# Minibinder substitutions against an OmpR/PhoB-type domain protein

The target is a Pseudonocardiaceae protein containing an OmpR/PhoB-type domain, a fold commonly used to bind DNA. Its site comprises an exposed strand (E18 to V25), a largely nonpolar helix face (V35 to A46), and a patch where V105, L107 and V151 lie among charged residues.

Target sequence: MPYQFSAPLSLSTSQAAEVTVVVRVSTNNDQAPTVAARVVDAVRTAVDLPGTTLTVSVPQARTPESGELRILPLARRVFHRDGAVDLTRMEFDLLLHLARRPGQVLLRTALLSELWGLPDGVETRTLDVHVRRLRRKLGPAAELITTVRGVGYRMDGAERVTIED

Starting design, an 87-residue minibinder: QRTFTVTVSKDGKSVEASYEDDNVKMIARGSFGEDDDGNNVIVIDFYENGKQLAYVMAKIKRALSDKTLRKLMIKIILKVMRALLNQ

Structure prediction before any mutation:
Amino acid sequence: MPYQFSAPLSLSTSQAAEVTVVVRVSTNNDQAPTVAARVVDAVRTAVDLPGTTLTVSVPQARTPESGELRILPLARRVFHRDGAVDLTRMEFDLLLHLARRPGQVLLRTALLSELWGLPDGVETRTLDVHVRRLRRKLGPAAELITTVRGVGYRMDGAERVTIED
Amino acid sequence: QRTFTVTVSKDGKSVEASYEDDNVKMIARGSFGEDDDGNNVIVIDFYENGKQLAYVMAKIKRALSDKTLRKLMIKIILKVMRALLNQ
């Protein structure tokens, strides 16, 4: 009895490419929706990649759901699940920068300039070393800090982080 | 009088665009790279007079050359700066 062989499946070779864009506007006035709409329209016009599905979102502010990581800027104190986390001045400032812009990838150049006063184009591992030290001290909360290779760092899990005082 | 500059980093993966006239200085700073899943990521900060005005992050689940990513990043920068500068 002869076997019948199916032809190789060649129909799984193409998928629509996905492009997801997040837009955030930092102005706190009644022009914010207008500014956001202008930015979204500009992004839709600029992203002209054939064969892609484009999604553009403007995330709303998130309400914290827990105080797992608590940051007290005035006291310069950090607690993880009520345990004190002992950070250096620079580690604290780095954590606070990330926490104030949750979900945003902070550029390496911006972090180096704002925290160390270094100009653009300086090759240094200073930021990466401090992120590594900060992660080590945060323990389980280290997962809140995400690396975007070649670009910078982001704080995820904003609902788990509270900035107090 | 108006000035506009675009500067590309030596590795070609970062761009700064600067616009200045008598009323406003706007700077866009962008970089592209990869996330932990290997997707291409473009991130751009827009500043007006030293304060962050807007942020754009594009995640692209498609293999693109550095040249294509840089062109796309610059196109986004130019279109968004123009939109932000219109009255």
């Amino acid at each position: 009895m002869p076997y019948q062989f199916s032809a190789p499946l060649s129909l799984s070779t193409s998928q629509a490419a996905e492009v997801t864009v997040v837009v955030r506007v930092s102005t706190n006035n009644d022009q914010a929706p207008t500014v956001a709409a202008r930015v979204v329209d500009a992004v839709r016009t600029a992203v002209d990649l054939p064969g892609t599905t484009l999604t553009v979102s403007v995330p709303q502010a998130r309400t914290p759901e827990s105080g797992e990581l608590r940051i007290l800027p005035l006291a310069r104190r950090v607690f993880h699940r009520d345990g004190a986390v002992d950070l250096t001045r620079m580690e604290f400032d780095l954590l606070l920068h990330l926490a104030r812009r949750p979900g945003q990838v902070l550029l390496r150049t911006a972090l180096l300039s704002e925290l160390w006063g270094l100009p653009d184009g300086v090759e240094t591992r200073t930021l990466d070393v401090h992120v590594r030290r900060l992660r080590r001290k945060l323990g389980p909360a280290a997962e809140l800090i995400t690396t975007v290779r070649g670009v910078g760092y982001r704080m995820d899990g904003a609902e788990r982080v509270t900035i107090e005082d | 009088q108006r000035t506009f500059t675009v500067t590309v980093s030596k590795d070609g993966k970062s761009v700064e665009a600067s616009y200045e006239d008598d009323n406003v200085k706007m700077i866009a700073r962008g970089s592209f790279g990869e996330d932990d899943d290997g997707n291409n990521v473009i991130v751009i900060d827009f500043y007006e007079n030293g304060k962050q005005l807007a942020y754009v992050m594009a995640k692209i689940k498609r293999a693109l050359s550095d040249k294509t990513l840089r062109k796309l990043m610059i196109k986004i920068i130019l279109k968004v700066m123009r939109a932000l500068l219109n009255q």

The binder's fifth strand pairs with the exposed target strand, its helix rests on the target helix, and its third and fourth strands cover the patch. All structures and binding changes here are computed, not measured. Each mutant is built on and compared with the baseline, the best design so far.

## Q52E

With Q52E in place, predicted binding rises. The glutamine, on the binder's fifth strand, only grazes target S26, R101 and Q104. Glutamate is similar in size but charged, and its new salt bridge with R101 probably explains the gain. Binder D45 also settles against target L107. This mutant becomes the baseline.

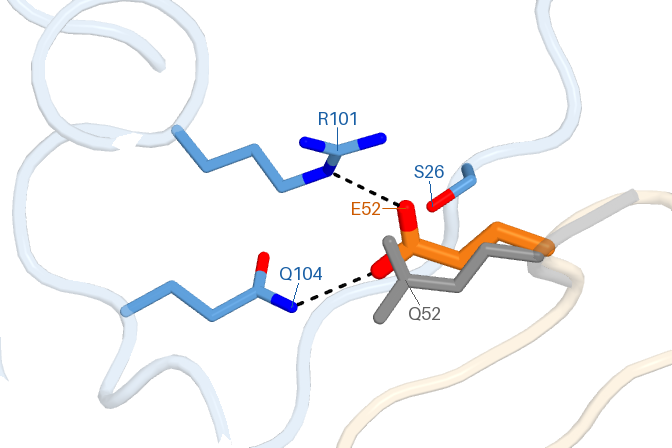
Q52E near target S26, R101 and Q104, with the old side chain gray, the new one orange and target residues blue. Each close-up shows one of several predicted models, with close polar atoms joined by dashes; the text counts only contacts that most of the models share.

## E34P+Y47E+A58S+L72F

E34P+Y47E+A58S+L72F renders the binder far less potent at binding the target in the prediction, which finds no reliable pose. In the baseline, binder loop residue E34 makes a backbone hydrogen bond and a salt bridge with target R149, and proline has neither an amide hydrogen nor a charge. Binder L72 rests on target V47, where phenylalanine may be too bulky, while Y47 and A58 hardly reach the target. No single cause can be isolated, and the baseline stands.

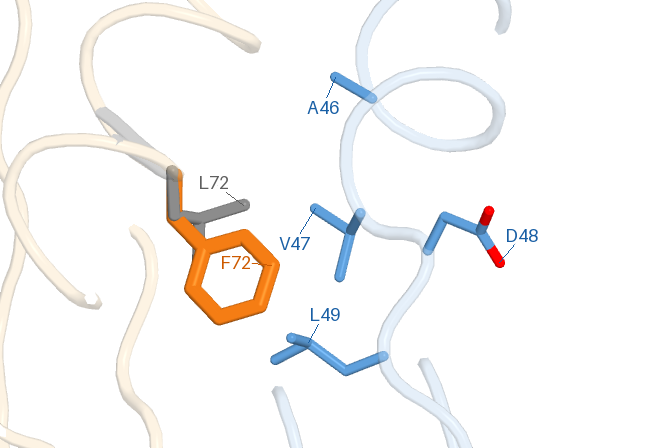
L72F, overlaid on the earlier pose, beside target A46, V47, D48 and L49.

## Y55S+V56Y

The predicted effect of Y55S+V56Y on binding is a large reduction, with no dependable pose, so neither is kept. Both sit in the binder's pairing strand. Y55 lies against target R24 and Q104 and hydrogen-bonds to the V105 backbone, while V56 meets V43 of the target helix. Serine probably leaves a gap, and tyrosine may crowd the space that valine fills.

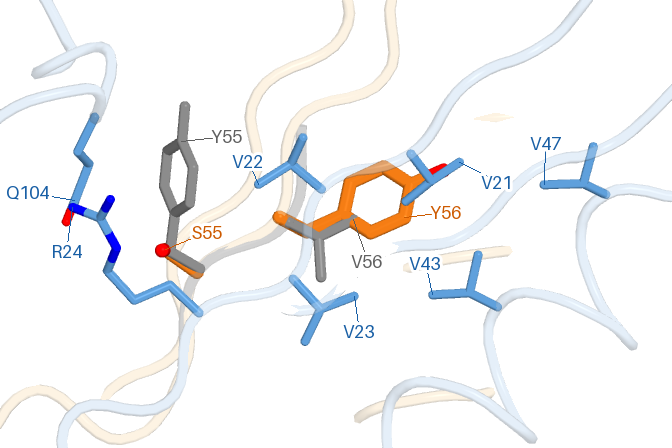
Y55S+V56Y, overlaid on the earlier pose, with target V21 to R24, V43 and Q104.

## F32L+A54I+A83M+N86L

F32L+A54I+A83M+N86L leaves the design a weaker predicted binder, and is dropped. In the binder's pairing strand, A54 has little contact, whereas I54 bonds to the target V25 backbone and presses on T27, A32, V35 and A36. Binder M83 reaches target A42 as well as R38, L86 keeps its backbone bond to R38, and L32 has no stable contact. However, the pose shifts and binder E52 loses target R101. The new packing apparently fails to repay that rearrangement.

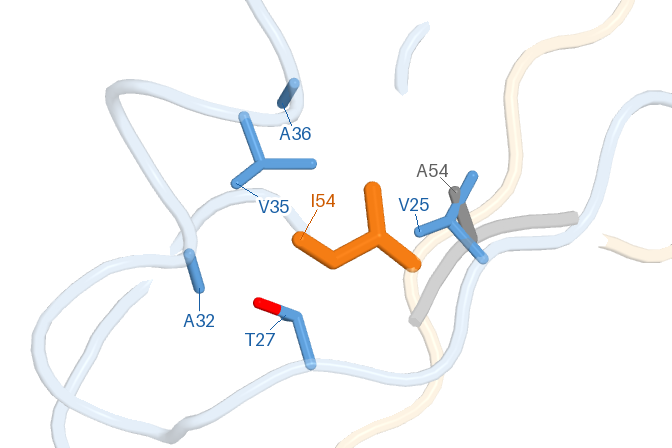
A54I, with the old binder overlaid on the new pose, among target V25, T27, A32, V35 and A36.

## R29K

The R29K variant is predicted to bind about as well as the baseline. On the binder's third strand, lysine keeps the positive charge and the salt bridge that arginine makes with target D120. Arginine stays.

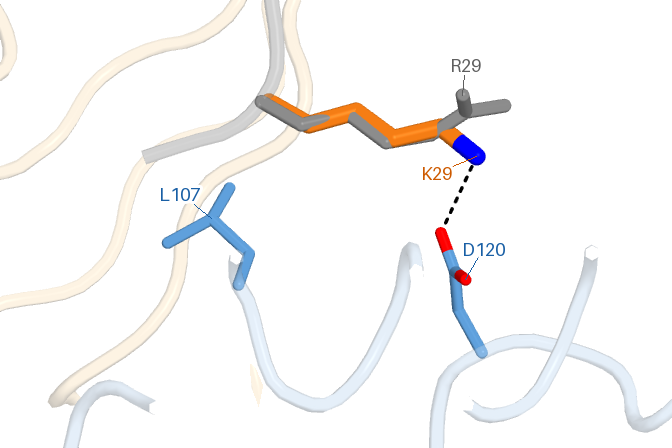
R29K beside target L107 and D120.

## E16H+G33Y+A54E+K61N

With E16H+G33Y+A54E+K61N in place, predicted binding falls steeply, and the baseline is unchanged. The pose shifts: binder position 61 trades its backbone bond and salt bridge with target E18 for contacts with T53, and binder Y33 lands on target R76. Binder E54 bonds to the target V25 backbone, and H16 has no lasting contact. The binder also loses its hold on target V148, R149 and V151. Both mutants that enlarge A54 move the binder, hinting that room there is limited, though neither tests this alone.

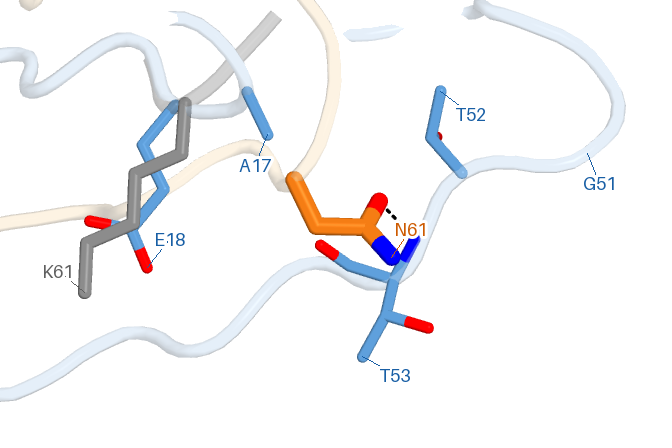
K61N, with the old binder overlaid on the new pose, near target A17, E18, T52 and T53.

## S31M+E34W

S31M+E34W renders the binder more potent at binding the target, as modelled. On the binder's third strand, serine touches target V151, while the longer, nonpolar methionine also reaches L107. In the following loop, tryptophan gives up the salt bridge with target R149 but keeps the backbone bond and lies against the arginine. Extra buried surface plausibly outweighs the lost charge pair, though the credit cannot be divided. Both are carried forward.

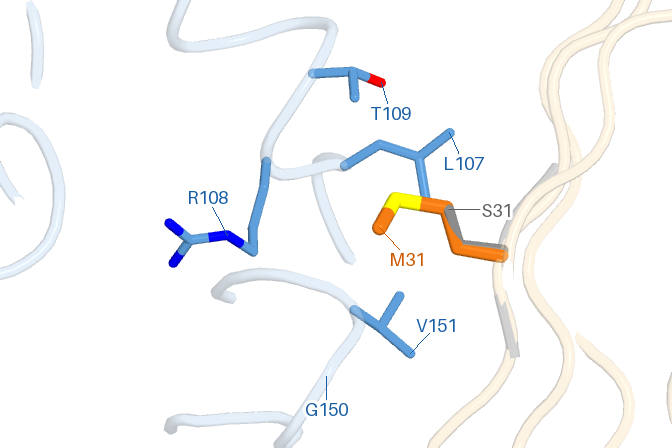
S31M with target L107, R108, T109, G150 and V151.

## D36E+D45V+L53I+M57Y

Judged against the baseline, the computed effect of D36E+D45V+L53I+M57Y on binding is an improvement. On the binder's fourth strand, valine replaces a charged group against target L107, likely a better match for leucine. Binder Y57 keeps the backbone bond to target V22, but its side chain packs on V105 instead of V22. Binder I53 preserves the backbone bond to target S26, loop residue E36 reaches target T146, and E52 gains a hydrogen bond to target Q104. All four enter the baseline, with their separate contributions unknown.

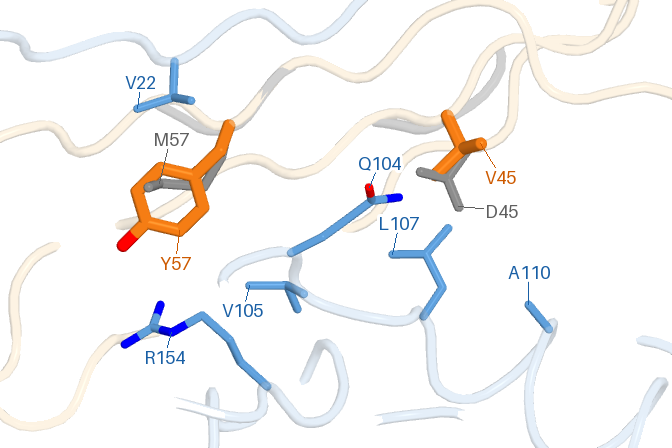
M57Y and D45V with target V22, Q104, V105, L107 and A110.

## R29F+R62F

R29F+R62F leaves the design about an equally good binder in the prediction, and is not adopted. Binder position 29 loses its salt bridge with target D120. Loop position 62 exchanges a hydrogen bond to the target P50 backbone for packing on A17, E18, V19 and T52. The changes may cancel, or neither may matter much.

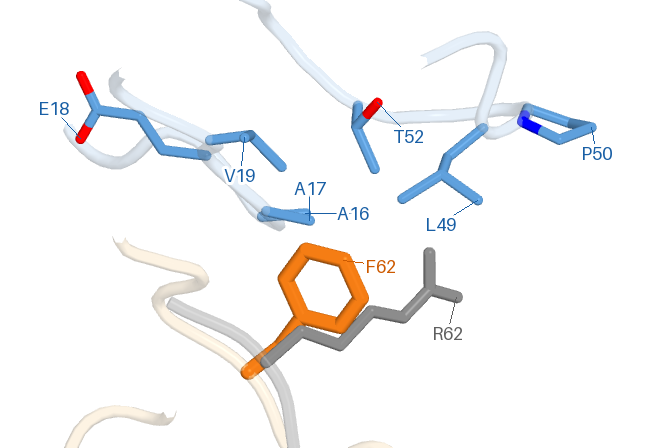
R62F among target A17, E18, V19, P50 and T52.

## E16L

The E16L variant is essentially no different from the baseline in predicted binding. Leucine removes a negative charge on the binder's second strand near target D120, but makes little contact itself. That repulsion seems to cost little, and glutamate remains.

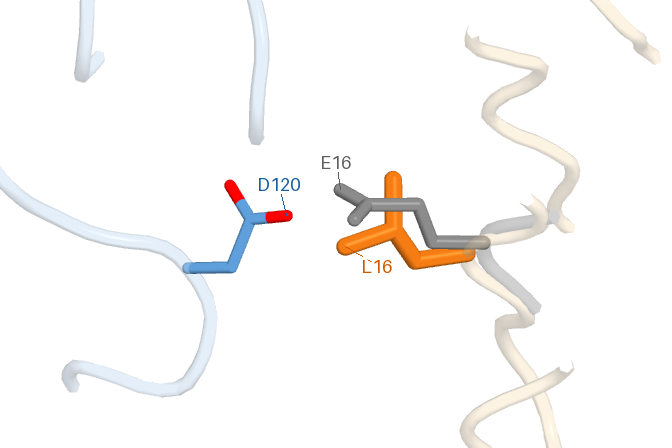
E16L near target D120.

## E52D

With E52D in place, predicted binding stays roughly level. The shorter aspartate still forms the salt bridge with target R101, although the hydrogen bond to Q104 goes, as does binder R29's bridge to target D120. Charge appears to matter more than length at position 52. The baseline keeps glutamate.

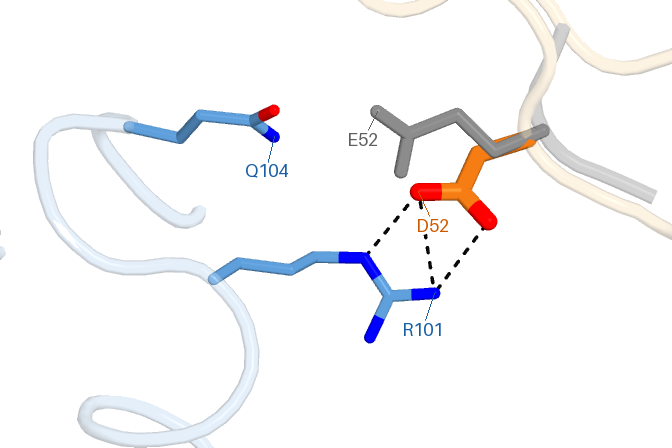
E52D beside target R101 and Q104.

## D35E+V43M+E52A+V56A

D35E+V43M+E52A+V56A renders the binder much less potent in the prediction, with no trustworthy pose, and is discarded. Binder V43 normally nestles against target V105, L107 and V151, where methionine may not fit. E52A removes the charge facing target R101, and V56A shortens the side chain that meets target V43. Binder D35 has no regular contact to lose. The damage could come from several of these together.

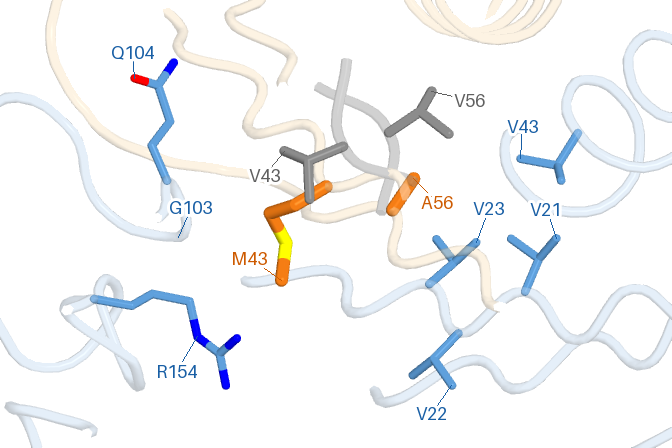
V43M and V56A with target V21 to V23, V43, Q104 and R154.

## I53M+Y55M

The modelled effect of I53M+Y55M on binding is a large reduction, so the baseline holds. Both binder positions retain their strand pairing, and M55 still packs on target R24, Q104 and V105. Methionine, however, lacks tyrosine's hydroxyl, and the hydrogen bond to the V105 backbone disappears. Binder R29 also loses target D120, and M31 loses target R108. Together with Y55S+V56Y, this suggests that the tyrosine is important, although it is never replaced alone.

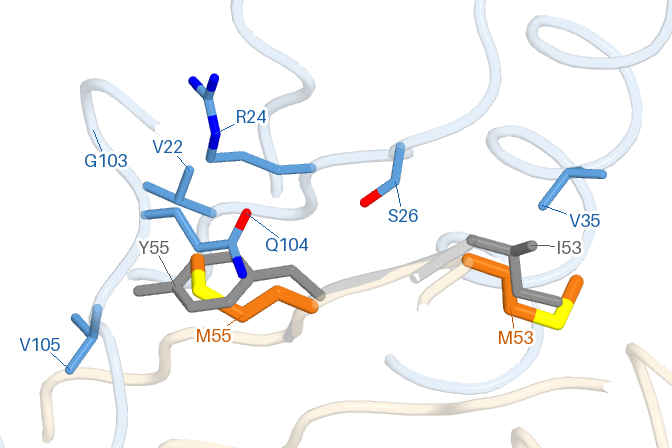
Y55M and I53M with target R24, S26, V35, Q104 and V105.

## R29V+K61Y

R29V+K61Y leaves predicted binding about as good as before, and is not retained. Binder V29 swaps the salt bridge with target D120 for packing on L107. Binder Y61 loses the salt bridge with target E18 but keeps the backbone bond and packing there. Neither charge pair looks essential when other contacts are available.

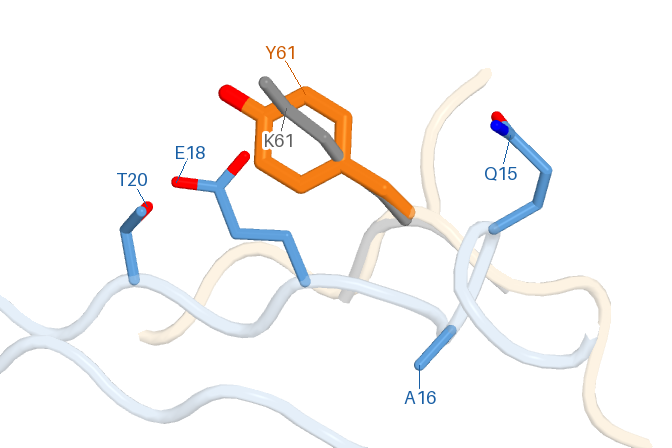
K61Y near target Q15, A16, E18 and T20.

## V43A+I53Y

The V43A+I53Y variant is predicted to bind much like the baseline, which stays. Alanine at binder position 43 largely withdraws from target V105, L107 and V151. Tyrosine at 53 keeps the backbone bond to target S26 and adds packing on T27 and V35. A gain at one position may mask a loss at the other.

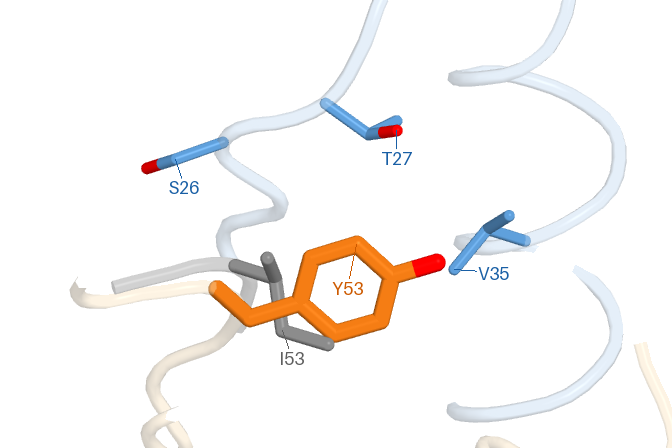
I53Y beside target S26, T27 and V35.

## What the target wants from a binder

The best design carries S31M+E34W+D36E+D45V+Q52E+L53I+M57Y. It is predicted to bind far better than the starting design, with a confidently modelled interface.

Final sequence: QRTFTVTVSKDGKSVEASYEDDNVKMIARGMFGWDEDGNNVIVIVFYENGKEIAYVYAKIKRALSDKTLRKLMIKIILKVMRALLNQ

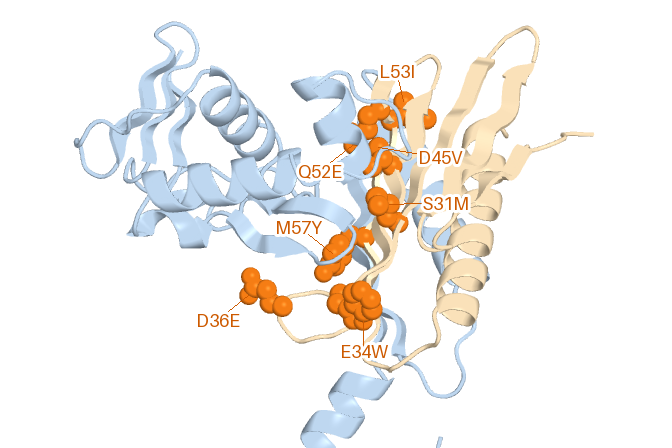
The final complex, with the target pale blue, the binder pale orange and side chains that differ from the start as orange spheres.

The predictions favor a binder whose residues 53 to 61 pair with the target strand from S26 to E18, with tyrosine at 55, valine at 56 and an acidic residue at 52 facing target R101. They favor nonpolar cover for target V105, L107 and V151, supplied by binder M31, V43, V45 and Y57, and a residue such as W34 that keeps the backbone bond to target R149. Binder L72, I76, V80 and L84 provide nonpolar packing on the target helix, though their role is little tested.

Binder charges at 16, 29, 61 and 62 appear negotiable, and position 53 accepts several large side chains. The changes to avoid, on evidence from combined substitutions only, are replacing Y55, enlarging A54, resizing V56, removing the acid at 52, and placing proline at 34 or methionine at 43.